The starting design was an 80-residue helical minibinder against a putative tRNA (cytidine(34)-2'-O)-methyltransferase from Bacillota.

Target sequence: MFNVVLIAPEYPGNVGNIGRTCVLTESHLHLVRPFKFDFSNKALKKSGIDYWDKVNLTIHDSMDEFVEFLDDKNFYLVETGAATKYSDVDFKDGDFLIFGREKEGIDQAILEKYKEKIITIPMTKKIDRSLNLANSVNIVLYEALRQNDFKF

Starting binder: SREKEDRFIIIAFKLLYGASEEETARSLAYQLLEIAKNDPELREQLRAIAEMIKEEGSEVFEDADAYIEIADKVLEALDQ

The predicted pose of the binder on its target:
């Protein structure tokens, strides 16, 4: 079982899509406050209906509280520009895969604190945009699952 | 408060992405109205949710007419 963490997610459609993925992979979804969701986006078409009631969900009150929670956990911060590729790490059952805000990513203070835990999905540098949050989760989560023989 | 905002988000996700019968969806919508009652920011979010259901609902929900009716009643309540 893997843990997918979204820090301060901004778009409900991404959270809904990731929730569906977590149900289908028996993964635990964690959301870390604060939340400022933009419901004016066309969110319904991106998400699977009928899955959210089955999501194993934990809400963390703040980033400070979540950092304390991580003290005895194995985890990775998924962010652009790190030297370590997501495919180069050895994912273990129970690991935490941590993702930031859709537009601003993970706060710099957190990245500095956990510099050794940052992993990256390689992308072309010719485009001034990064992967959608739900796509990033799926890529890293399914690599972790592949390394652990897709045990459900 | 934080607890109030959390309840709102959880219930909103259940309404939008959960497996819901019409009666359950109506109950969730009225819970959102109560939570948002005296909170302008949550009222604005709930309005956006209701408008999204009306715009996209026929493409997403099998019981779209029921969800659209629920959204209409939410918007009427918010206009008070």
């Amino acid at each position: 079982m893997f843990n997918v963490v979204l820090i301060a997610p901004e778009y409900p459609g991404n959270v809904g899509n990731i929730g569906r993925t977590c149900v289908l992979t028996e993964s635990h979804l964690h959301l870390v406050r604060p939340f400022k969701f933009d419901f004016s986006n066309k969110a319904l078409k991106k998400s699977g209906i009928d899955y959210w009631d089955k999501v194993n969900l934990t809400i963390h009150d703040s980033m400070d509280e979540f950092v304390e929670f991580l003290d005895d956990k194995n985890f990775y911060l998924v962010e652009t520009g790190a030297a370590t590729k997501y495919s180069d790490v050895d994912f273990k059952d129970g690991d935490f895969l941590i993702f930031g805000r859709e537009k601003e990513g993970i706060d710099q203070a957190i990245l500095e604190k956990y510099k050794e835990k940052i992993i990256t999905i390689p992308m072309t540098k010719k485009i001034d945009r990064s992967l959608n949050l739900a796509n990033s989760v799926n890529i890293v989560l399914y690599e972790a699952l592949r390394q652990n023989d897709f045990k459900f | 408060s934080r607890e109030k905002e959390d309840r709102f988000i959880i219930i909103a996700f259940k309404l939008l992405y959960g497996a819901s019968e019409e009666e359950t969806a109506r109950s969730l919508a009225y819970q959102l109205l109560e939570i948002a009652k005296n909170d302008p920011e949550l009222r604005e979010q709930l309005r956006a949710i209701a408008e999204m259901i009306k715009e996209e609902g026929s493409e997403v929900f099998e019981d779209a007419d029921a969800y659209i009716e629920i959204a209409d009643k939410v918007l009427e309540a918010l206009d008070q």

The binder's first helix laid Ile9, Phe13, Leu16 and Tyr17 across a hydrophobic target surface that included Phe37, Phe39 and Trp52. Its third helix lay alongside, against target Phe39, Lys42 and Leu44. All structures and binding effects here were predicted, not measured, and may be mistaken.

Each step made two substitutions in the baseline, the best design up to that point. Substituted residues always belong to the binder, and the partners they touch to the target.

## Step 1: positions 13 and 56

Tryptophan went in place of Phe13, which touched Pro12, Val15, Phe37 and Trp52, and histidine in place of Glu56, which met Lys42 and hydrogen-bonded to the Leu44 backbone. The substitutions reduced predicted affinity. The variant could not be placed reliably, so its contacts offered no explanation.

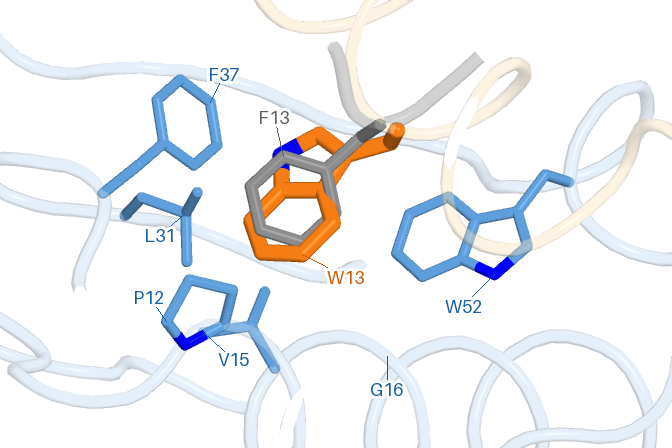
Tryptophan (orange) in place of Phe13 (gray), with target residues in blue, including Val15, Phe37 and Trp52. Throughout, dashed lines are the polar contacts of just the one model drawn; the text goes by what most predictions agree on, which may be fewer bonds.

## Step 2: positions 2 and 55

This step tried glutamate in place of Arg2, which lay against the similarly charged Arg33, and aspartate in place of Glu55, which formed a salt bridge with Lys42. Modelled binding dropped. No dependable pose emerged, and any relief of charge repulsion near target Arg33 was apparently insufficient.

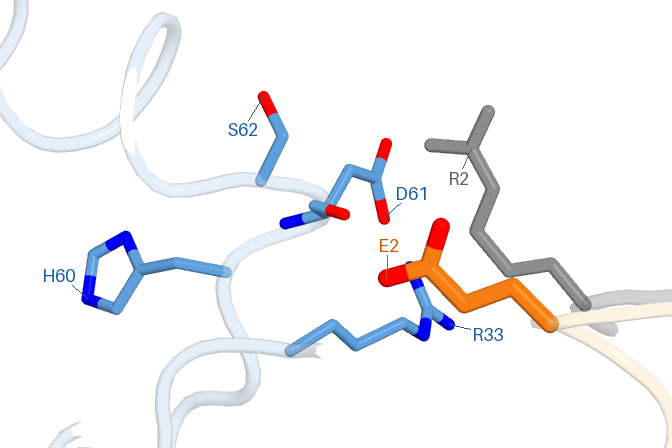
Glutamate in place of Arg2, overlaid on the baseline pose near target Arg33 and Asp61.

## Step 3: positions 13 and 16

Isoleucine went in place of Phe13, beside Phe37 and Trp52, and methionine in place of Leu16, which touched Phe39 and Leu44. Predicted engagement of the target waned sharply. The pose was uncertain, but hydrophobic character alone seemed insufficient here, since both substitutions preserved it while changing shape.

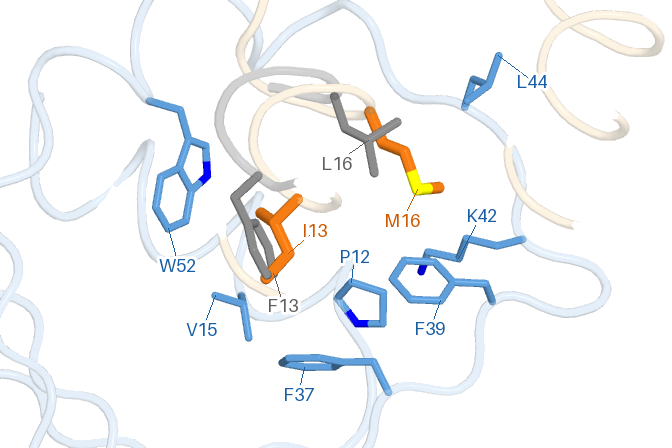
Isoleucine in place of Phe13 and methionine in place of Leu16, near target Phe37, Phe39 and Trp52.

## Step 4: positions 48 and 56

The third helix received tyrosine in place of Ala48, which touched Phe39 and Ser40, and isoleucine in place of Glu56, which met Lys42 and Leu44. The substitutions lowered computed affinity. No clear pose resulted; crowding by tyrosine or loss of the glutamate's hydrogen bond might have contributed.

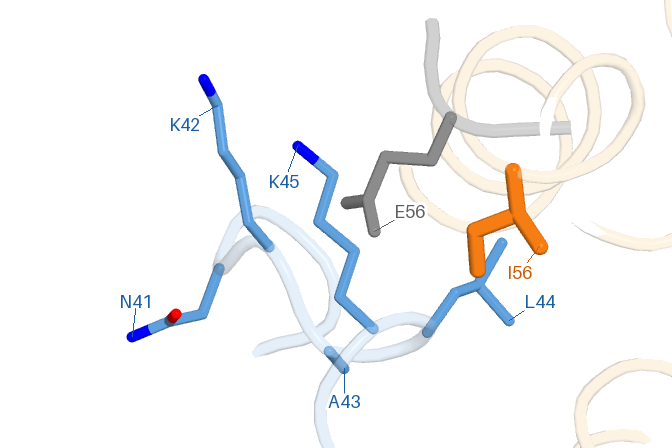
Isoleucine in place of Glu56, overlaid on the baseline pose near target Lys42 and Leu44.

## Step 5: positions 6 and 48

Asparagine was tried in place of Asp6, which paired with Arg33 but sat near the negative Asp61, and lysine in place of Ala48, beside Phe39 and Ser40. Modelled binding rose, and this variant became the baseline.

Asn6 hydrogen-bonded to both Arg33 and Asp61 and still touched Ile59, while Lys48 only grazed Ser40. A neutral amide plausibly suited a site between opposite charges, although neither substitution was tested alone.

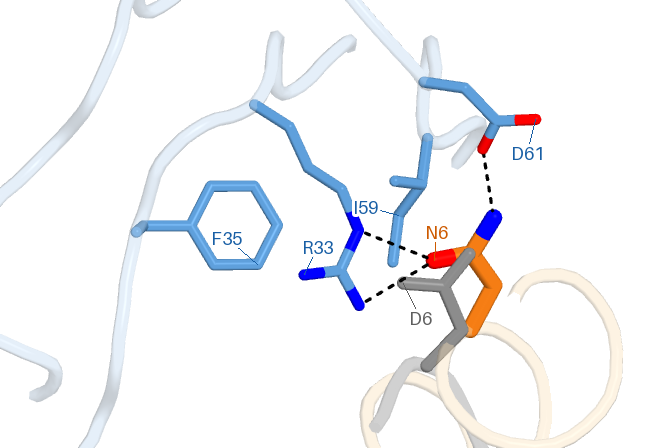
Asparagine in place of Asp6, near target Arg33, Ile59 and Asp61.

## Step 6: positions 18 and 19

In the loop after the first helix, isoleucine went in place of Gly18, whose backbone hydrogen-bonded to those of Tyr51 and Trp52, and serine in place of Ala19, which brushed Asp50 and Asp53. Predicted engagement fell steeply. The variant had no settled pose. Glycine permits backbone angles that branched residues resist, and this loop may have needed them.

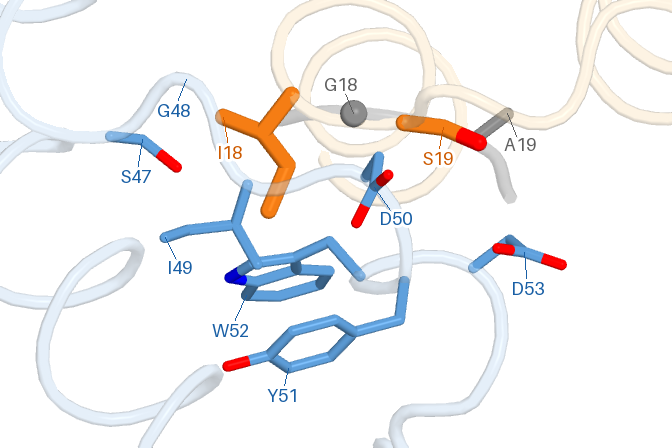
Isoleucine in place of Gly18 and serine in place of Ala19, overlaid on the baseline pose near target Asp50 through Asp53.

## Step 7: positions 2 and 18

Glutamate went in place of Arg2, which touched Arg33 and Asp61, and threonine in place of Gly18, the backbone partner of Tyr51 and Trp52. The substitutions greatly reduced predicted affinity. Placement was unreliable. Branching at position 18 was again a possible cause, but Glu2 had also appeared in an earlier loss.

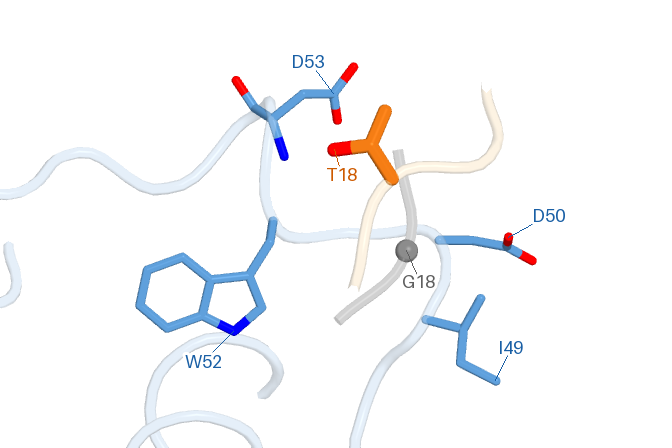
Threonine in place of Gly18, near target Asp50, Trp52 and Asp53.

## Step 8: positions 13 and 17

This step tried tryptophan in place of Phe13, nestled among Pro12, Val15, Phe37, Phe39 and Trp52, and phenylalanine in place of Tyr17, which touched Gly16 and Trp52 and hydrogen-bonded to the Pro12 backbone. Computed binding rose, and both were carried forward.

Trp13 reached Leu31 and Phe35 but left Pro12 and Phe39. Phe17 rested against Pro12, Gly16, Leu44 and Trp52, its backbone hydrogen-bonding to Arg20 and Ser47. Since Trp13 had accompanied a loss in step 1, a better fit without the tyrosine hydroxyl was a plausible but unproven explanation.

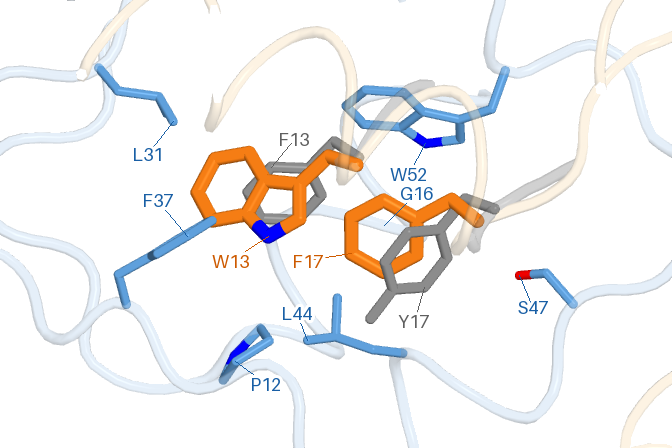
Phenylalanine in place of Tyr17 and tryptophan in place of Phe13, near target Pro12, Leu31 and Trp52.

## Step 9: positions 16 and 60

Isoleucine went in place of Leu16, which touched Phe39 and Leu44, and tyrosine in place of Val60, which skimmed the target loop from Lys45 to Gly48. Modelled engagement waned markedly. Without a trustworthy pose, the effects of altered branching and added bulk remained unclear.

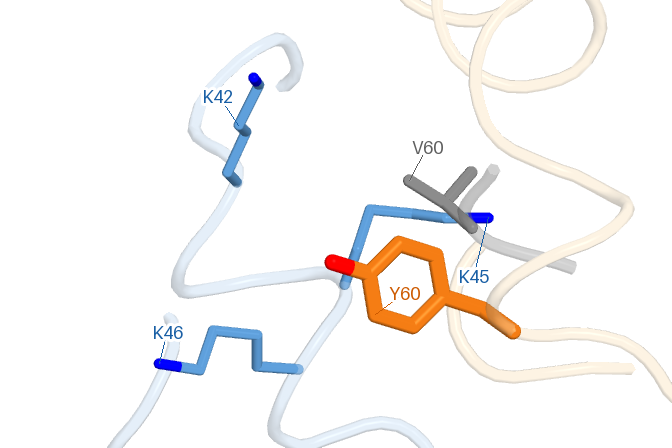
Tyrosine in place of Val60, near target Lys42, Lys45 and Lys46.

## Step 10: positions 12 and 61

Glycine went in place of Ala12, which rested on Phe39, and tryptophan in place of Phe61, in light contact with Ser47. The substitutions cut predicted affinity severely. The pose was unresolved; glycine may have loosened the first helix, or tryptophan may have been too large.

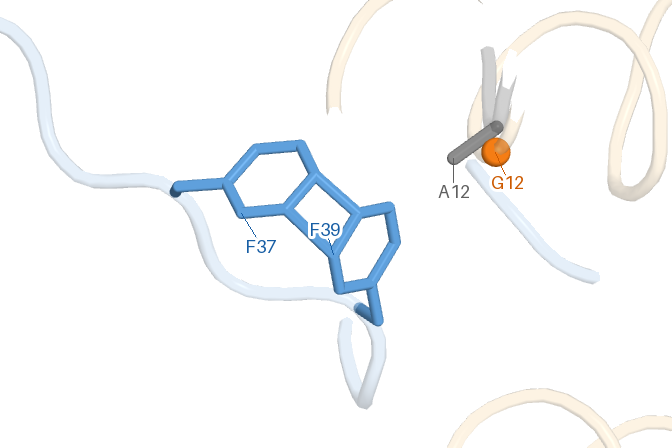
Glycine in place of Ala12, overlaid on the baseline pose near target Phe37 and Phe39.

## Step 11: positions 13 and 21

Phenylalanine was tried in place of Trp13, which touched Val15, Leu31, Phe35, Phe37 and Trp52, and aspartate in place of Glu21, which had no lasting target contact. Modelled binding rose, giving a new baseline that retained Asn6, Phe17 and Lys48.

The restored Phe13 regained Pro12 and Phe39, while Asp21 just brushed Ile49. The smaller ring may have fitted better, though aspartate could also have helped by shaping the binder's loop.

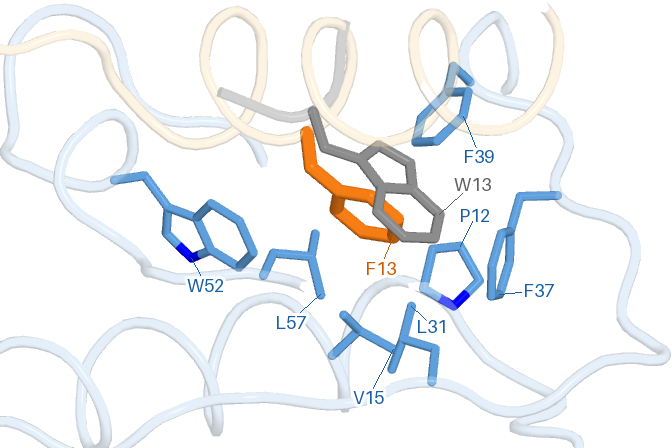
Phenylalanine in place of Trp13, near target Pro12, Phe37, Phe39 and Trp52.

## Step 12: positions 17 and 28

Histidine went in place of Phe17, which covered Pro12, Gly13, Gly16 and Trp52, and alanine in place of Leu28, a second-helix residue that grazed Asp53. Predicted engagement weakened greatly.

His17 hydrogen-bonded to Ser47 and the backbones of Pro12 and Ile49, but Ala28 made no stable contact, and binder Phe13 lost Pro12 and Phe39. The new polar bonds apparently did not repay the lost hydrophobic packing.

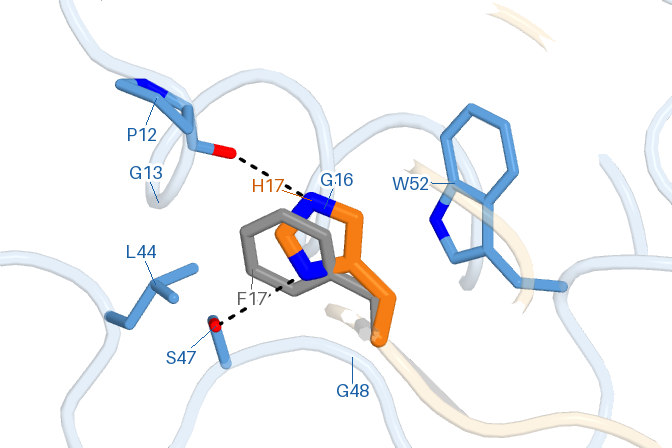
Histidine in place of Phe17, near target Pro12, Ser47 and Trp52.

## Step 13: positions 20 and 62

Asparagine went in place of Ser20, which hydrogen-bonded to Asp53 through both backbone and side chain, and isoleucine in place of Glu62, which lightly touched Gly48. The substitutions strongly reduced computed affinity.

Asn20 instead met Tyr51 and bonded backbone to backbone with Asp50, while Ile62 lay against Gly48. Losing serine's hold on the target carboxylate was one likely cost.

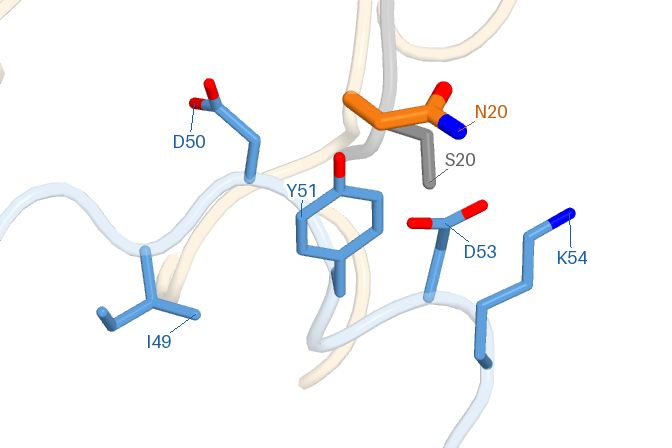
Asparagine in place of Ser20, near target Asp50, Tyr51 and Asp53.

## Step 14: positions 14 and 56

This step tried arginine in place of Lys14, which touched Trp52 and Asp53, and alanine in place of Glu56, by now salt-bridged to Lys42. Predicted binding dropped. Both new residues kept the same neighbours, but the salt bridge was gone, suggesting that the charge pair had been useful.

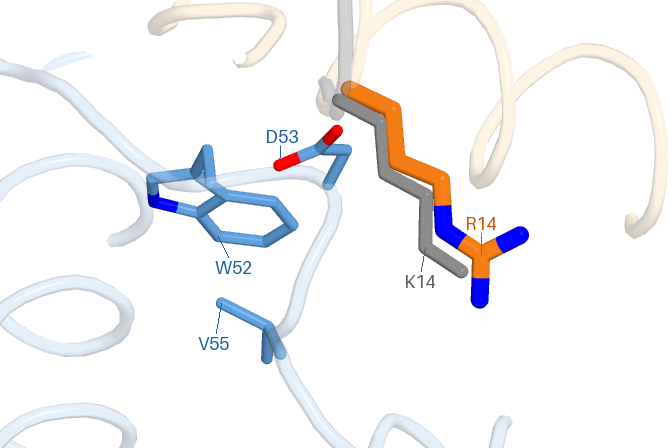
Arginine in place of Lys14, near target Trp52, Asp53 and Val55.

## Step 15: positions 2 and 10

Isoleucine went in place of Arg2, beside Arg33 and Asp61, and arginine in place of Ile10, which lay on the strand residues Leu57 and Ile59. Modelled engagement waned steeply.

Ile2 kept only Asp61, and Arg10 traded its packing for a hydrogen bond to the Leu57 backbone. Binder Gly18 and Ser20 also lost backbone hydrogen bonds. A charged side chain probably suited this nonpolar patch poorly.

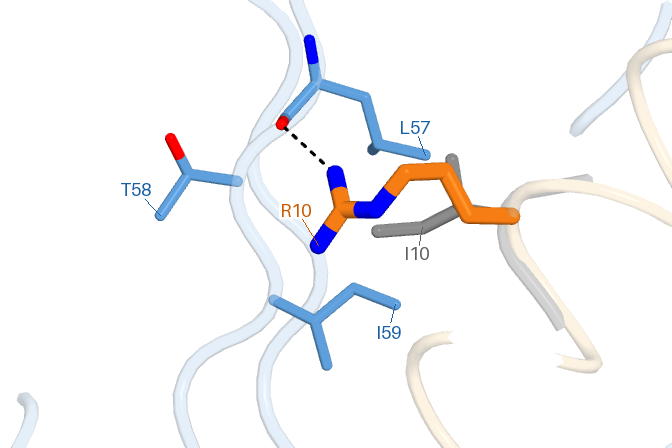
Arginine in place of Ile10, near target Leu57, Thr58 and Ile59.

## Step 16: positions 13 and 17

Leucine went in place of Phe13 and asparagine in place of Phe17, removing rings that both touched Pro12 and Trp52. The substitutions reduced predicted affinity. Leu13 kept only Phe39 and Trp52, and Asn17 only Trp52, so the smaller side chains seemed unable to reach the target helix that carried Pro12.

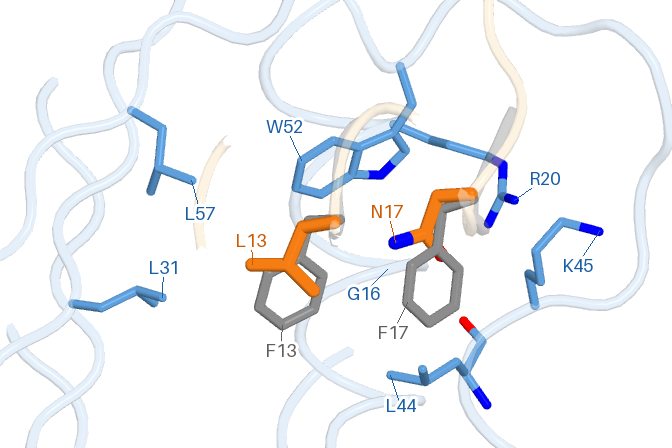
Leucine in place of Phe13 and asparagine in place of Phe17, near target Gly16, Leu31 and Trp52.

## Step 17: positions 14 and 17

Leucine was tried in place of Lys14, beside Trp52 and Asp53, and histidine in place of Phe17, which spanned Pro12, Gly13, Gly16 and Trp52. Computed binding dropped sharply. No reliable pose was found, although the result echoed step 12 in suggesting that position 17 favored a nonpolar ring.

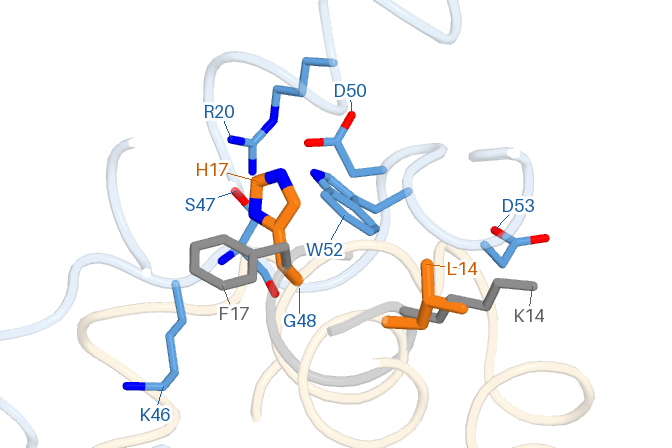
Histidine in place of Phe17 and leucine in place of Lys14, overlaid on the baseline pose near target Arg20, Trp52 and Asp53.

## Step 18: positions 18 and 62

Alanine went in place of Gly18, still bonded to the Tyr51 and Trp52 backbones, and aspartate in place of Glu62, which skimmed Gly48. Predicted engagement waned greatly.

Ala18 touched Trp52 but lacked those hydrogen bonds, and Asp62 had no consistent partner. As with the larger residues tried at position 18, even a methyl group may have disturbed the loop's fit.

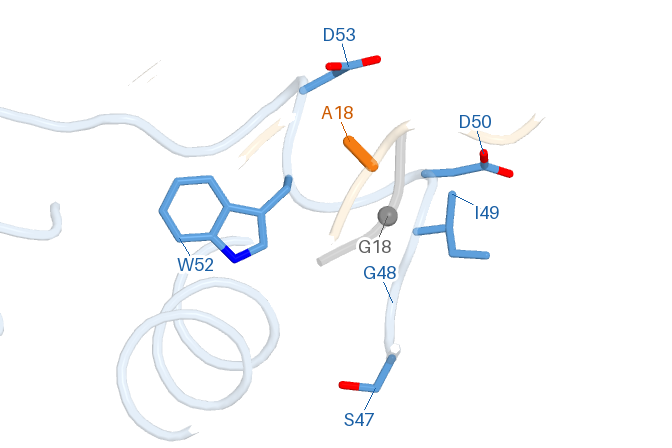
Alanine in place of Gly18, near target Asp50, Trp52 and Asp53.

## What the predictions favored

The best design was the baseline from step 11, predicted to bind far better than the start and with a confidently modelled interface. It carried asparagine in place of Asp6, phenylalanine in place of Tyr17, aspartate in place of Glu21 and lysine in place of Ala48.

Final binder: SREKENRFIIIAFKLLFGASDEETARSLAYQLLEIAKNDPELREQLRKIAEMIKEEGSEVFEDADAYIEIADKVLEALDQ

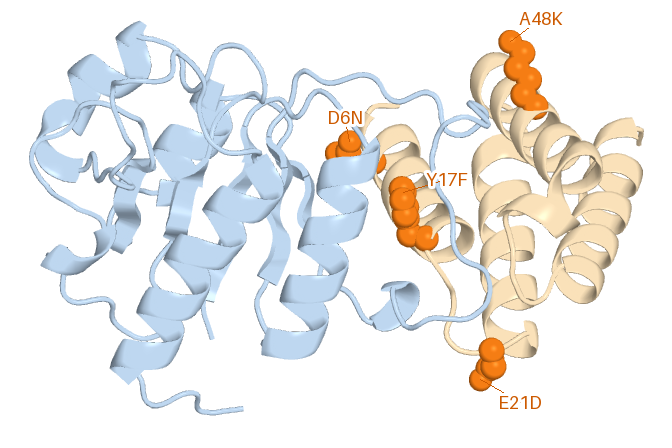
The final complex, with the target pale blue, the binder pale orange and side chains differing from the start as orange spheres.

Because substitutions came in pairs, the preference at each position remained an inference. At the centre, the predictions favored phenylalanine at binder positions 13 and 17, against target Pro12 and Trp52. Nonpolar residues flanked them, with Ile10 on target Leu57 and Ile59, and Ala12 and Leu16 on target Phe39.

Around that core, they favored a neutral amide at position 6 between target Arg33 and Asp61, glycine at 18 for backbone pairing, serine at 20 for target Asp53, and glutamate at 56 for target Lys42. Binder Asp21 and Lys48 were carried along with little direct contact. The changes they advised against were any side chain at 18, aliphatic residues at 13, smaller polar residues at 17 and a charged residue at 10, even where these offered new hydrogen bonds.